Mutating an antibody Fv against a stress-response A/B barrel protein

A surface rich in glutamine, glutamate and alanine is an awkward thing to bind. Its polar groups are already well served by water, and its small side chains offer little to grip. That was the problem posed by the helices, loop and strands of this site on a stress-response A/B barrel domain-containing protein from Eubacteriales.

Target sequence, possibly a single domain: MVRHIVSWNFKPELTEQQRKELAAQVVEQLNALQGQIPGLVHIQAHCPPMDSSNCDLVLYSEVSCPEDLPAYQNHPAHQAVLPLIKENFCDRRCCDF

Starting Fv: VH: QVQLVQSGAEVKKPGASVKVSCKASGYTFTIYALSWVRQAPGQGLEWMGVILNGGVTLYAQKLQGRVTMTTDTSTSTAYMELRSLRSDDTAVYYCARRKSTAFDVWGQGTTVTVSS VL: DIQMTQSPSSLSASVGDRVTITCRASEDIYDYLSWYQQKPGKAPKLLIYAADNLQTGVPSRFSGSGSGTDFTLTISSLQPEDFATYYCQQFYRGTTFGQGTKLEIK

Here is the predicted structure of the unmutated complex.
């Protein structure tokens, strides 16, 4: 079991209204990957996470084994979400354990 | 008000194709994935597939090669086309919106009858 | 494929009864289970998501429980409008519905 945790911030030029719309879109598109990718055991996104957090978007995921992490990341369903994230978010941090 | 409104009933002959539409309103169409589910007369629910954002589709193995699911984001409409129809494709066809881990909104259903 | 098996296939009960319907998954699906109600000639309606969360607008007499492979839908005090067929459905790997449980009011 590999736990793959990623966080980002909104790009600073986004308005509050844009942030609200993007939050709903990115969370639902990431959560919709549940059940769709071989080796992906759990996936859950939060935007925003709890107020104690210092990031704007968090993705928690678990994959069955280390080989399944690149398989998940390269899967077409995951790849299709990336443009939304890359266009609107920055400061990516990643922790695998 | 969130709604999925489907196209009308269809009667087809074996070997033909059918294309069912599902028009979404009351929400931002591109936020949620849509699935198609069918129900043969007197039977349970059978998942057919999903179209995810960006046009990525996943189909039930039983239907691979016979089904195509598409969307038109400019009209907030999803489509399901089933080809090479057989009599056991007679069913009510539903579109359903995926929110998180459930189907929270369903279309009214489209009856497709396949008969000689 | 993950198979979902409901019990019983049908049952009859009286208004005011407590009714339980079970759903068993062929493998661990954690809490990735939802329950639907379907009345004749109508589309299914979501009742419960993530095993035990009540959908907005659904009466509090409905509740869900379970995790892993064994799940239960409970109607605490049966009402006449609860005459329907009930389906469980998993979202853990692919999507599979149970075969349904028909609830008839005596």
């Amino acid at each position: 079991m590999v736990r793959h945790i990623v966080s980002w911030n909104f790009k600073p030029e986004l308005t509050e209204q844009q942030r609200k719309e993007l939050a709903a879109q990115v969370v639902e598109q990431l959560n919709a990957l549940q059940g769709q990718i071989p080796g992906l055991v759990h996936i859950q996104a939060h935007c925003p996470p709890m107020d104690s957090s210092n990031c704007d978007l968090v993705l928690y995921s678990e994959v069955s084994c280390p080989e399944d992490l690149p398989a998940y990341q390269n899967h077409p369903a995951h790849q299709a979400v990336l443009p939304l994230i890359k266009e609107n978010f920055c400061d990516r941090r990643c922790c695998d354990f | 008000q969130v709604q999925l409104v489907q196209s009308g009933a269809e009667v087809k002959k074996p070997g033909a194709s059918v294309k069912v539409s599902c028009k979404a309103s009351g929400y931002t169409f591109t936020i949620y994935a849509l699935s198609w589910v069918r129900q043969a007369p007197g039977q349970g629910l059978e998942w057919m597939g999903v179209i995810l954002n960006g046009g990525v589709t996943l189909y039930a193995q039983k239907l691979q090669g016979r089904v195509t699911m598409t969307t038109d984001t400019s009209t907030s409409t999803a489509y399901m086309e089933l080809r090479s129809l057989r009599s056991d494709d007679t069913a009510v066809y539903y579109c359903a919106r995926r929110k998180s881990t459930a189907f929270d909104v369903w279309g009214q259903g489209t009856t497709v009858t396949v008969s000689s | 494929d993950i198979q979902m098996t409901q019990s019983p296939s049908s049952l009859s009960a009286s208004v005011g009864d407590r009714v339980t319907i079970t759903c068993r998954a062929s493998e661990d699906i954690y809490d990735y289970l939802s329950w639907y109600q379907q009345k004749p000639g109508k589309a299914p309606k979501l009742l419960i998501y993530a095993a035990d969360n009540l959908q907005t607008g659904v009466p509090s007499r409905f509740s869900g429980s379970g995790s892993g492979t064994d799940f239960t839908l409970t109607i605490s005090s049966l009402q006449p409008e609860d005459f329907a067929t009930y389906y469980c459905q998993q979202f853990y790997r692919g999507t599979t519905f149970g075969q349904g449980t028909k609830l008839e009011i005596k």

All structures and outcomes here were computed, and no affinity was measured. Each mutant was made from the best design so far, the parent, and compared with it. Numbering is sequential along each chain. Antibody residues are marked heavy-chain or light-chain, and unmarked ones belong to the target.

The first mutant changed light-chain Phe91 to Met and light-chain Tyr92 to Phe, both in CDR-L3. The phenylalanine had grazed Gln34 and Gly35, while the tyrosine lay against Val41 and hydrogen-bonded to Gln34 through its backbone. The predicted effect on affinity was beneficial, and this became the parent. Both new residues kept those contacts, and heavy-chain Thr101 settled against Gln34. The tyrosine hydroxyl was apparently dispensable beside a hydrophobic valine, though neither mutation was tested alone.

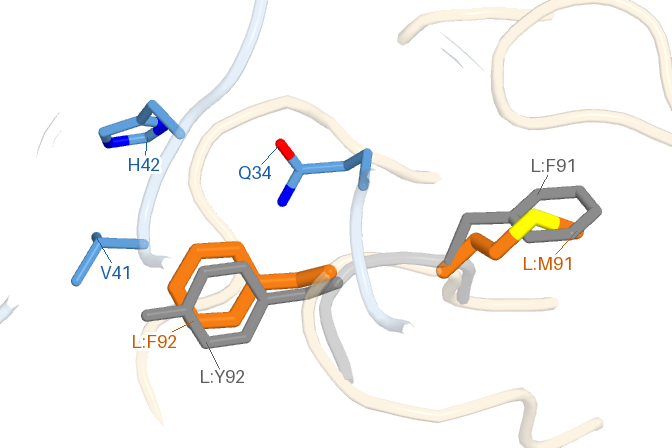
Light-chain Tyr92 to Phe and Phe91 to Met near target Gln34, Val41 and His42, with old side chains gray, new ones orange and the target blue. The close-ups each come from a single predicted structure, whose polar contacts are dashed; only those that persist from model to model count as bonds in the text.

Next came heavy-chain Ile31 to Phe, Gly54 to Lys and Thr101 to Asn. The isoleucine had touched Ala24, Gln25 and Glu28, the glycine nothing steadily, and the threonine Gln34. With these in place, predicted binding rose, and all were kept. The phenylalanine touched only Gln25 and the asparagine made little contact, but the lysine reached Ala80 and heavy-chain Leu52 met Ala32. Wider coverage of the helices may have helped.

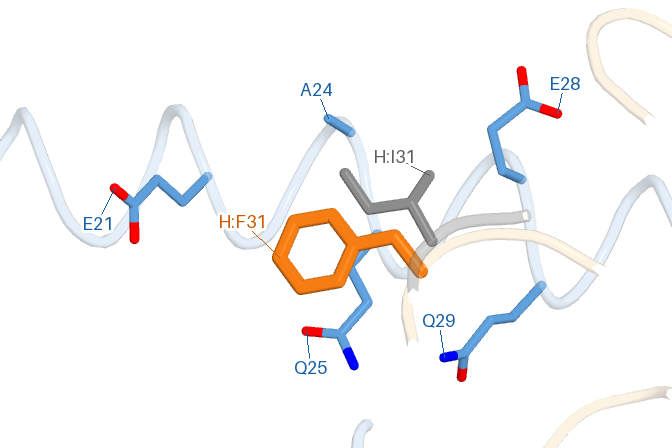
Heavy-chain Ile31 to Phe near target Ala24, Gln25 and Glu28.

Heavy-chain Lys54 to Val was paired with light-chain Tyr32 to Met. The lysine had rested on Ala80, and the tyrosine had both contacted and hydrogen-bonded to Gln34 and His42. By the model's reckoning, this was a weaker binder than the parent. Valine touched Gln29, Ala80 and Val81, while methionine kept the packing without the bonds. Heavy-chain Thr30 and Asn53 also lost hydrogen bonds, so the extra nonpolar contact may not have covered the combined polar losses.

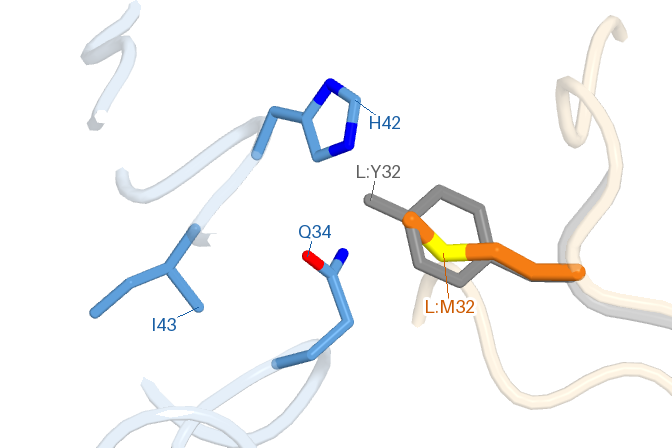
Light-chain Tyr32 to Met near target Gln34, His42 and Ile43.

Another mutant combined heavy-chain Arg98 to Lys with light-chain Tyr32 to Arg. The original arginine had lain on Ala32 and bonded to the Gln34 backbone, and the tyrosine had engaged Gln34 and His42. Scored against the target, it showed a predicted loss in affinity. Lysine bonded to the Ala32 backbone instead, and the new arginine kept Gln34 but traded His42 for the Ile43 backbone. Heavy-chain Leu52 also left Ala32, suggesting that new hydrogen bonds did not replace the lost packing.

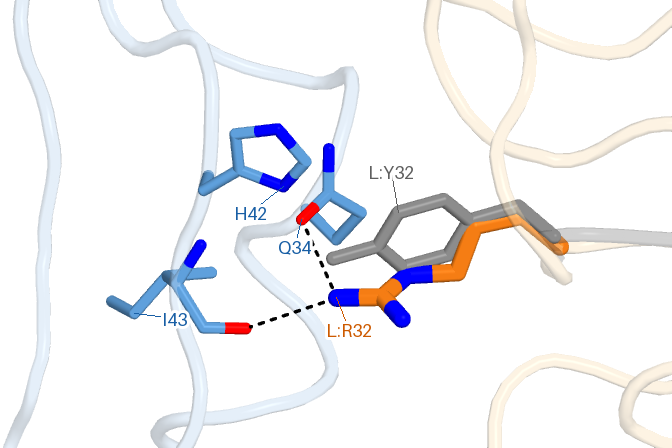
Light-chain Tyr32 to Arg near target Gln34, His42 and Ile43.

Light-chain Tyr32 to Arg was also tried with heavy-chain Asn53 to Asp and Ser100 to Tyr. Besides the tyrosine's contacts, this involved the asparagine's bonds to Gln29 and the Ala80 backbone, and the serine's backbone bond to Glu28. The predicted effect was detrimental. Aspartate merely touched Gln29, the new tyrosine only brushed Glu28, and arginine again left His42. Any of these could have been responsible.

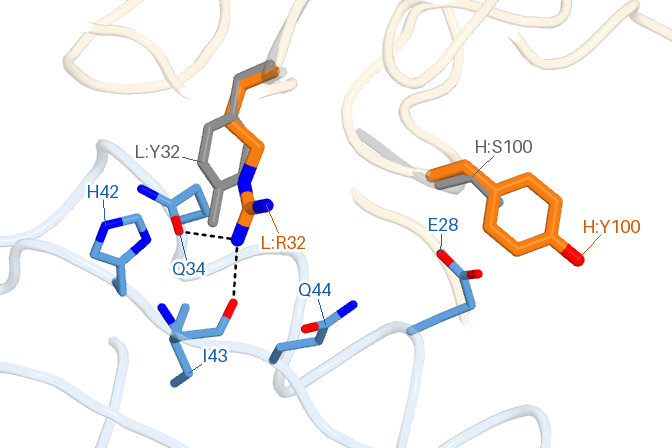
Light-chain Tyr32 to Arg and heavy-chain Ser100 to Tyr near target Glu28, Gln34 and His42.

Heavy-chain Phe31 to His, Leu52 to Ile and Lys99 to Gln went in together. The phenylalanine had rested on Gln25, the leucine on Ala32 and Gln36, and the lysine had skimmed Glu28. With them in place, modelled binding fell. Histidine added a bond to Gln25 and glutamine stayed peripheral, but isoleucine moved to Ala77, and heavy-chain Asn53 exchanged its bonds for one to the Ala77 backbone. Branching nearer the main chain may have altered how CDR-H2 sat.

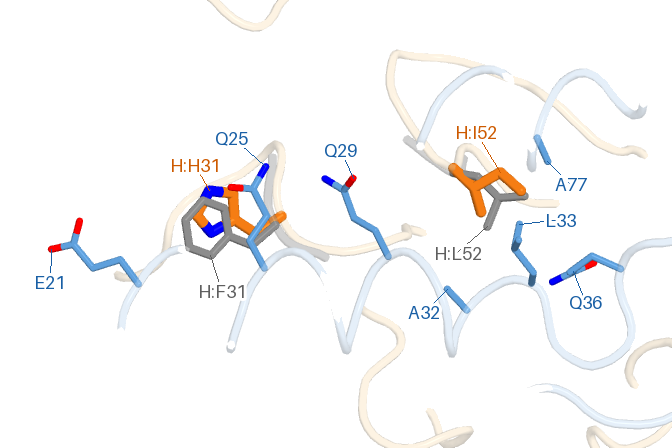
Heavy-chain Phe31 to His and Leu52 to Ile near target Gln25, Ala32, Gln36 and Ala77.

Heavy-chain Asn53 to Ala came with light-chain Tyr30 to Arg. The asparagine had bonded to Gln29 and the Ala80 backbone, and the tyrosine had leaned on His42. The model rated this a stronger binder, making it the new parent. Alanine still touched Gln29 and Ala80, while arginine hydrogen-bonded to His42 and formed a salt bridge with Glu62. That charge pairing plausibly outweighed the lost bonds, including one from light-chain Tyr32 to Gln34, although the alanine may have contributed too.

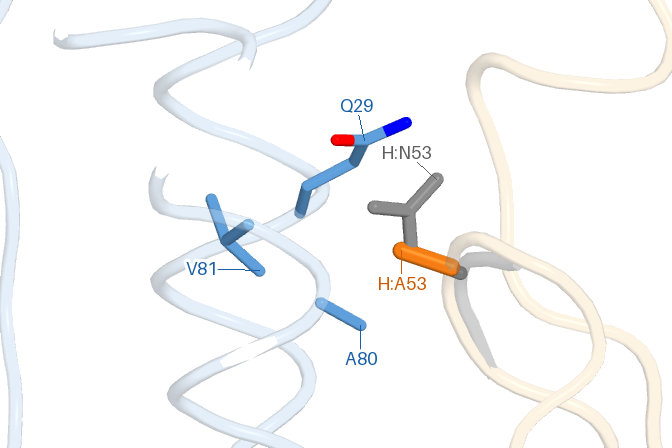
Heavy-chain Asn53 to Ala near target Gln29, Ala80 and Val81.

Heavy-chain Leu52 to Ile was then combined with light-chain Gly94 to Tyr. The leucine had covered Ala32, and the glycine had bonded to Gly35, backbone to backbone. The result was a predicted loss in affinity. Tyrosine preserved that bond, but isoleucine shifted to Gln36, and heavy-chain Ala53 lost Gln29 and Ala80. Both isoleucine mutants had given up Ala32, which suggested that leucine's shape mattered.

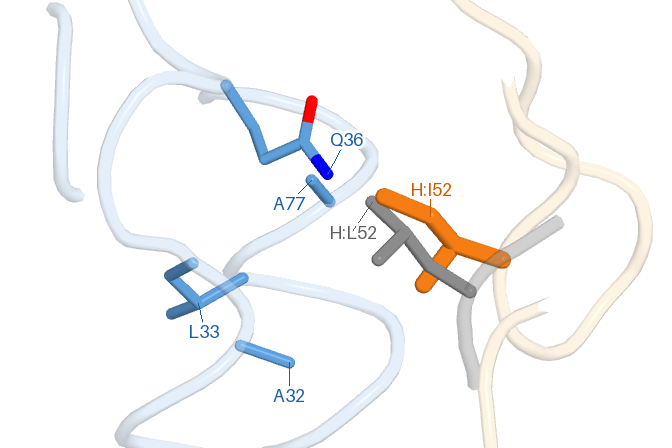
Heavy-chain Leu52 to Ile near target Ala32, Gln36 and Ala77.

The next mutant carried heavy-chain Tyr32 to Phe, Leu52 to Tyr and Asn101 to Gly. These residues had respectively touched Glu28, covered Ala32 and grazed Asn31, Ala32 and Gln34. The predicted effect was severely detrimental. No reliable binding arrangement emerged, so contacts could not explain it. Crowding by the larger ring near Ala32 was one possibility.

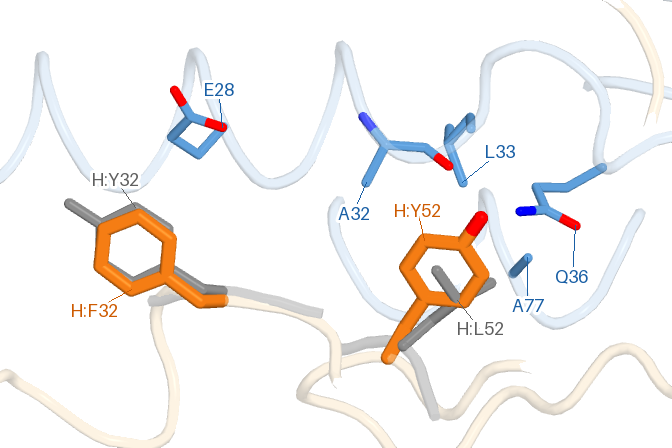
Heavy-chain Leu52 to Tyr and Tyr32 to Phe, overlaid on the parent's pose near target Glu28 and Ala32.

Light-chain Tyr32 to Ser was paired with light-chain Arg93 to Gln. The tyrosine had contacted Gln34 and bonded to His42, whereas the arginine had only brushed Gly35. With both in place, predicted binding stayed about level, and the parent was retained. Serine made no lasting contact and glutamine remained marginal. Light-chain Phe92 moved against His42, perhaps compensating for the missing ring.

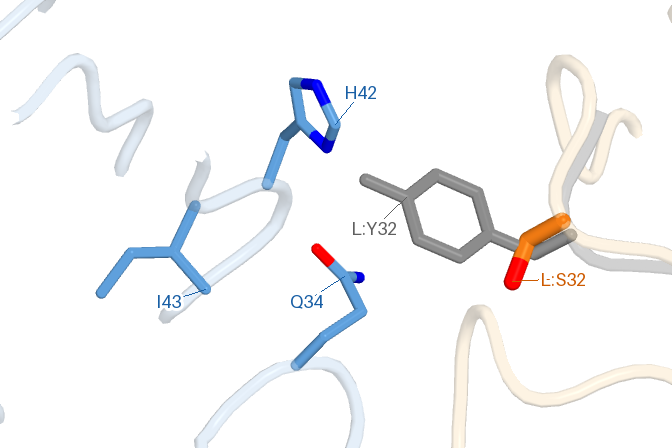
Light-chain Tyr32 to Ser near target Gln34, His42 and Ile43.

Heavy-chain Leu58 to Asn accompanied light-chain Tyr32 to Met, replacing a leucine that lay on Gln36 and the tyrosine against Gln34 and His42. The model judged this about as good a binder as the parent, which stayed. Asparagine hydrogen-bonded to Gln36, and methionine touched both of the tyrosine's partners. Gln36 seemed to accept either a polar or a nonpolar neighbor.

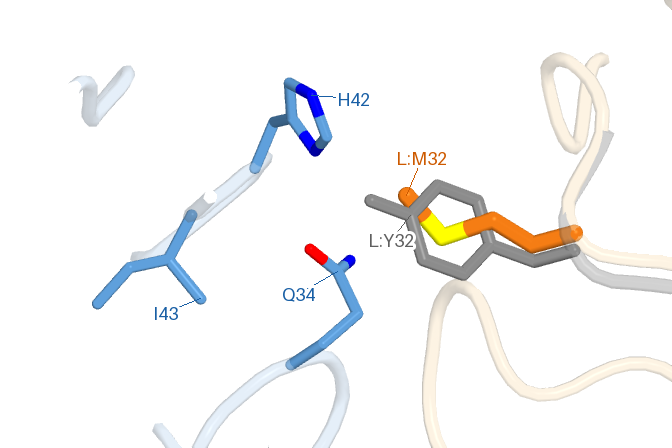
Light-chain Tyr32 to Met near target Gln34, His42 and Ile43.

Heavy-chain Thr30 to Ser, Ala53 to Val and Arg98 to Glu followed. The threonine backbone had bonded to Gln29, the alanine had touched Gln29 and Ala80, and the arginine had spanned Ala32 and Gln34. The prediction was a large loss in affinity, with no trustworthy complex to inspect. Glutamate cannot donate arginine's hydrogen bond to a backbone carbonyl, making it a suspect, though the other mutations could have shared the blame.

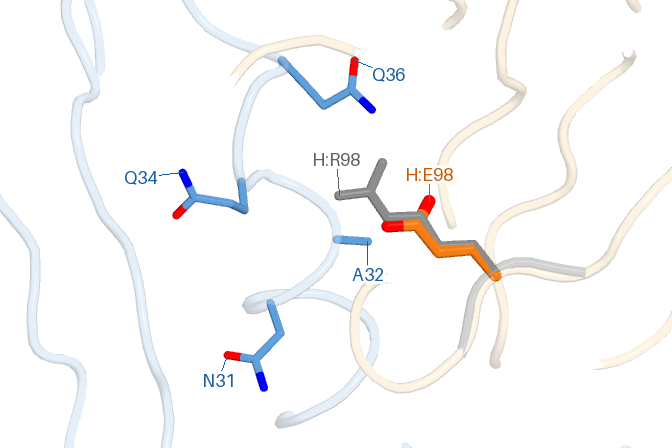
Heavy-chain Arg98 to Glu, overlaid on the parent's pose near target Ala32 and Gln34.

Light-chain Arg30 to Lys and Phe92 to Leu were tested together. The arginine had engaged His42 and Glu62, and the phenylalanine had covered Val41 while its backbone bonded to Gln34 and Gly35. The expected effect on affinity was detrimental. The salt bridge and backbone bonds survived, but the His42 bond and Val41 contact did not. That bond had also vanished in mutants that held level, so Val41 seemed the likelier cause.

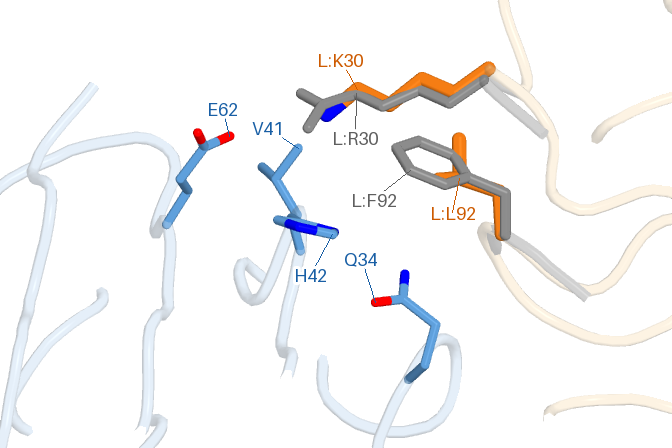
Light-chain Phe92 to Leu and Arg30 to Lys near target Val41, His42 and Glu62.

Heavy-chain Ser100 to Gly came with light-chain Tyr32 to Val. The serine backbone had bonded to Glu28, and the tyrosine had met Gln34 and His42. Predicted binding stayed roughly level, and neither was kept. Glycine preserved the bond, which needed no side chain. Valine lost steady contact, with light-chain Phe92 again possibly filling in at His42.

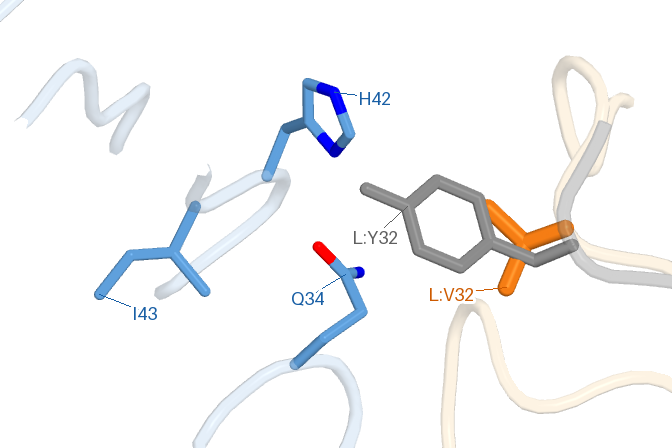
Light-chain Tyr32 to Val near target Gln34, His42 and Ile43.

Heavy-chain Lys54 to Arg and Ser100 to Asp were combined with light-chain Gly94 to Ser. The lysine had touched Ala80, while the serine and glycine backbones had bonded to Glu28 and Gly35. By the model's reckoning, this about matched the parent and did not replace it. Both backbone bonds persisted, and arginine added an Ala80 backbone bond and contact with Pro83. Repulsion between the aspartate and Glu28 may have offset those additions.

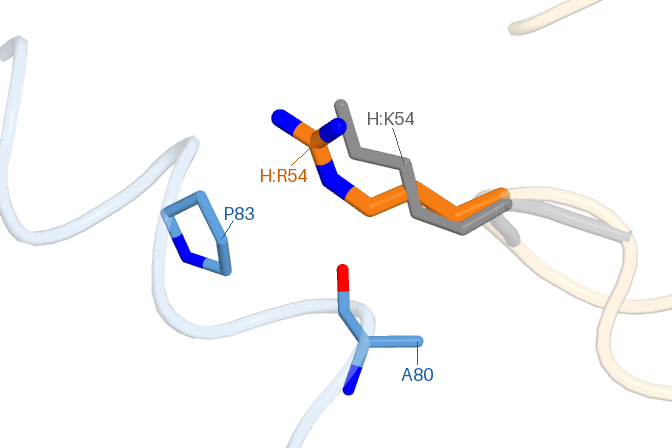
Heavy-chain Lys54 to Arg near target Ala80 and Pro83.

Heavy-chain Thr30 to Trp and light-chain Gly94 to Pro replaced residues whose backbones had bonded to Gln29 and Gly35. Scoring predicted essentially no change in affinity, so the parent stood. Tryptophan kept its bond, whereas proline, lacking an amide hydrogen, only skimmed Gly35. Either that bond mattered little, or new contacts from heavy-chain Phe31 to Ala24 and heavy-chain Leu52 to Gln36 compensated.

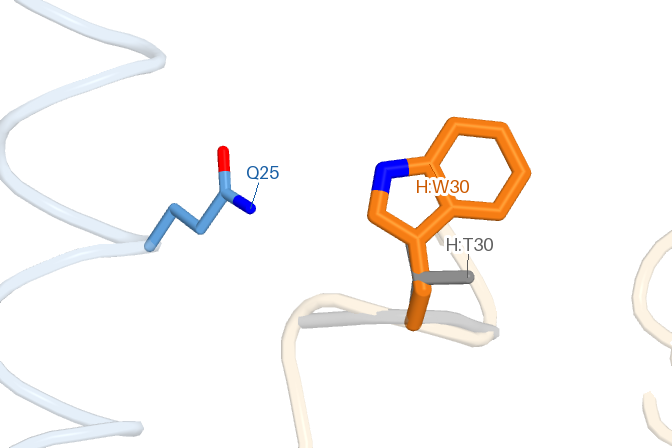
Heavy-chain Thr30 to Trp near target Gln25.

The best design overall carried heavy-chain Phe31, Ala53, Lys54 and Asn101 with light-chain Arg30, Met91 and Phe92. It was predicted to bind far better than the starting Fv, with a confidently modelled interface.

Final Fv: VH: QVQLVQSGAEVKKPGASVKVSCKASGYTFTFYALSWVRQAPGQGLEWMGVILAKGVTLYAQKLQGRVTMTTDTSTSTAYMELRSLRSDDTAVYYCARRKSNAFDVWGQGTTVTVSS VL: DIQMTQSPSSLSASVGDRVTITCRASEDIRDYLSWYQQKPGKAPKLLIYAADNLQTGVPSRFSGSGSGTDFTLTISSLQPEDFATYYCQQMFRGTTFGQGTKLEIK

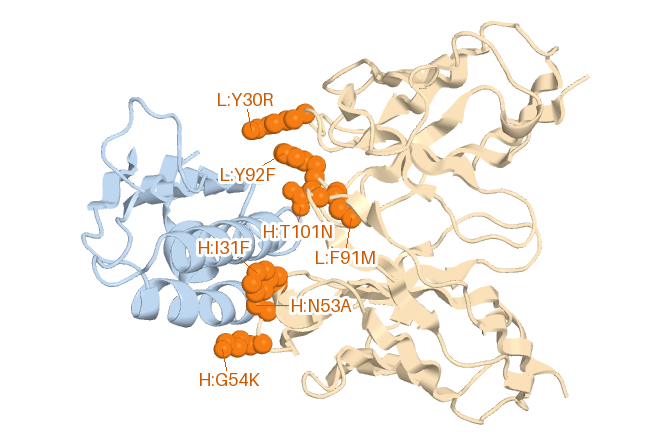
The final complex, with the target pale blue, the Fv pale orange and side chains differing from the start shown as orange spheres.

Bearing in mind that the mutations were tested in groups, the predictions favored leucine at heavy-chain 52 over Ala32, and arginine at heavy-chain 98 reaching the Gln34 backbone. Near Ala80 they favored alanine at heavy-chain 53 and a long basic side chain at heavy-chain 54. On the strands, they favored arginine at light-chain 30 beside Glu62 and phenylalanine at light-chain 92 over Val41. Heavy-chain 30 and light-chain 94, which bonded through their backbones, tolerated quite different side chains, as did light-chain 32 in the parent carrying light-chain Arg30. The changes to avoid, by association with predicted losses, were isoleucine or tyrosine at heavy-chain 52, replacement of heavy-chain Arg98, aspartate or valine at heavy-chain 53, arginine at light-chain 32 and removal of the ring at light-chain 92.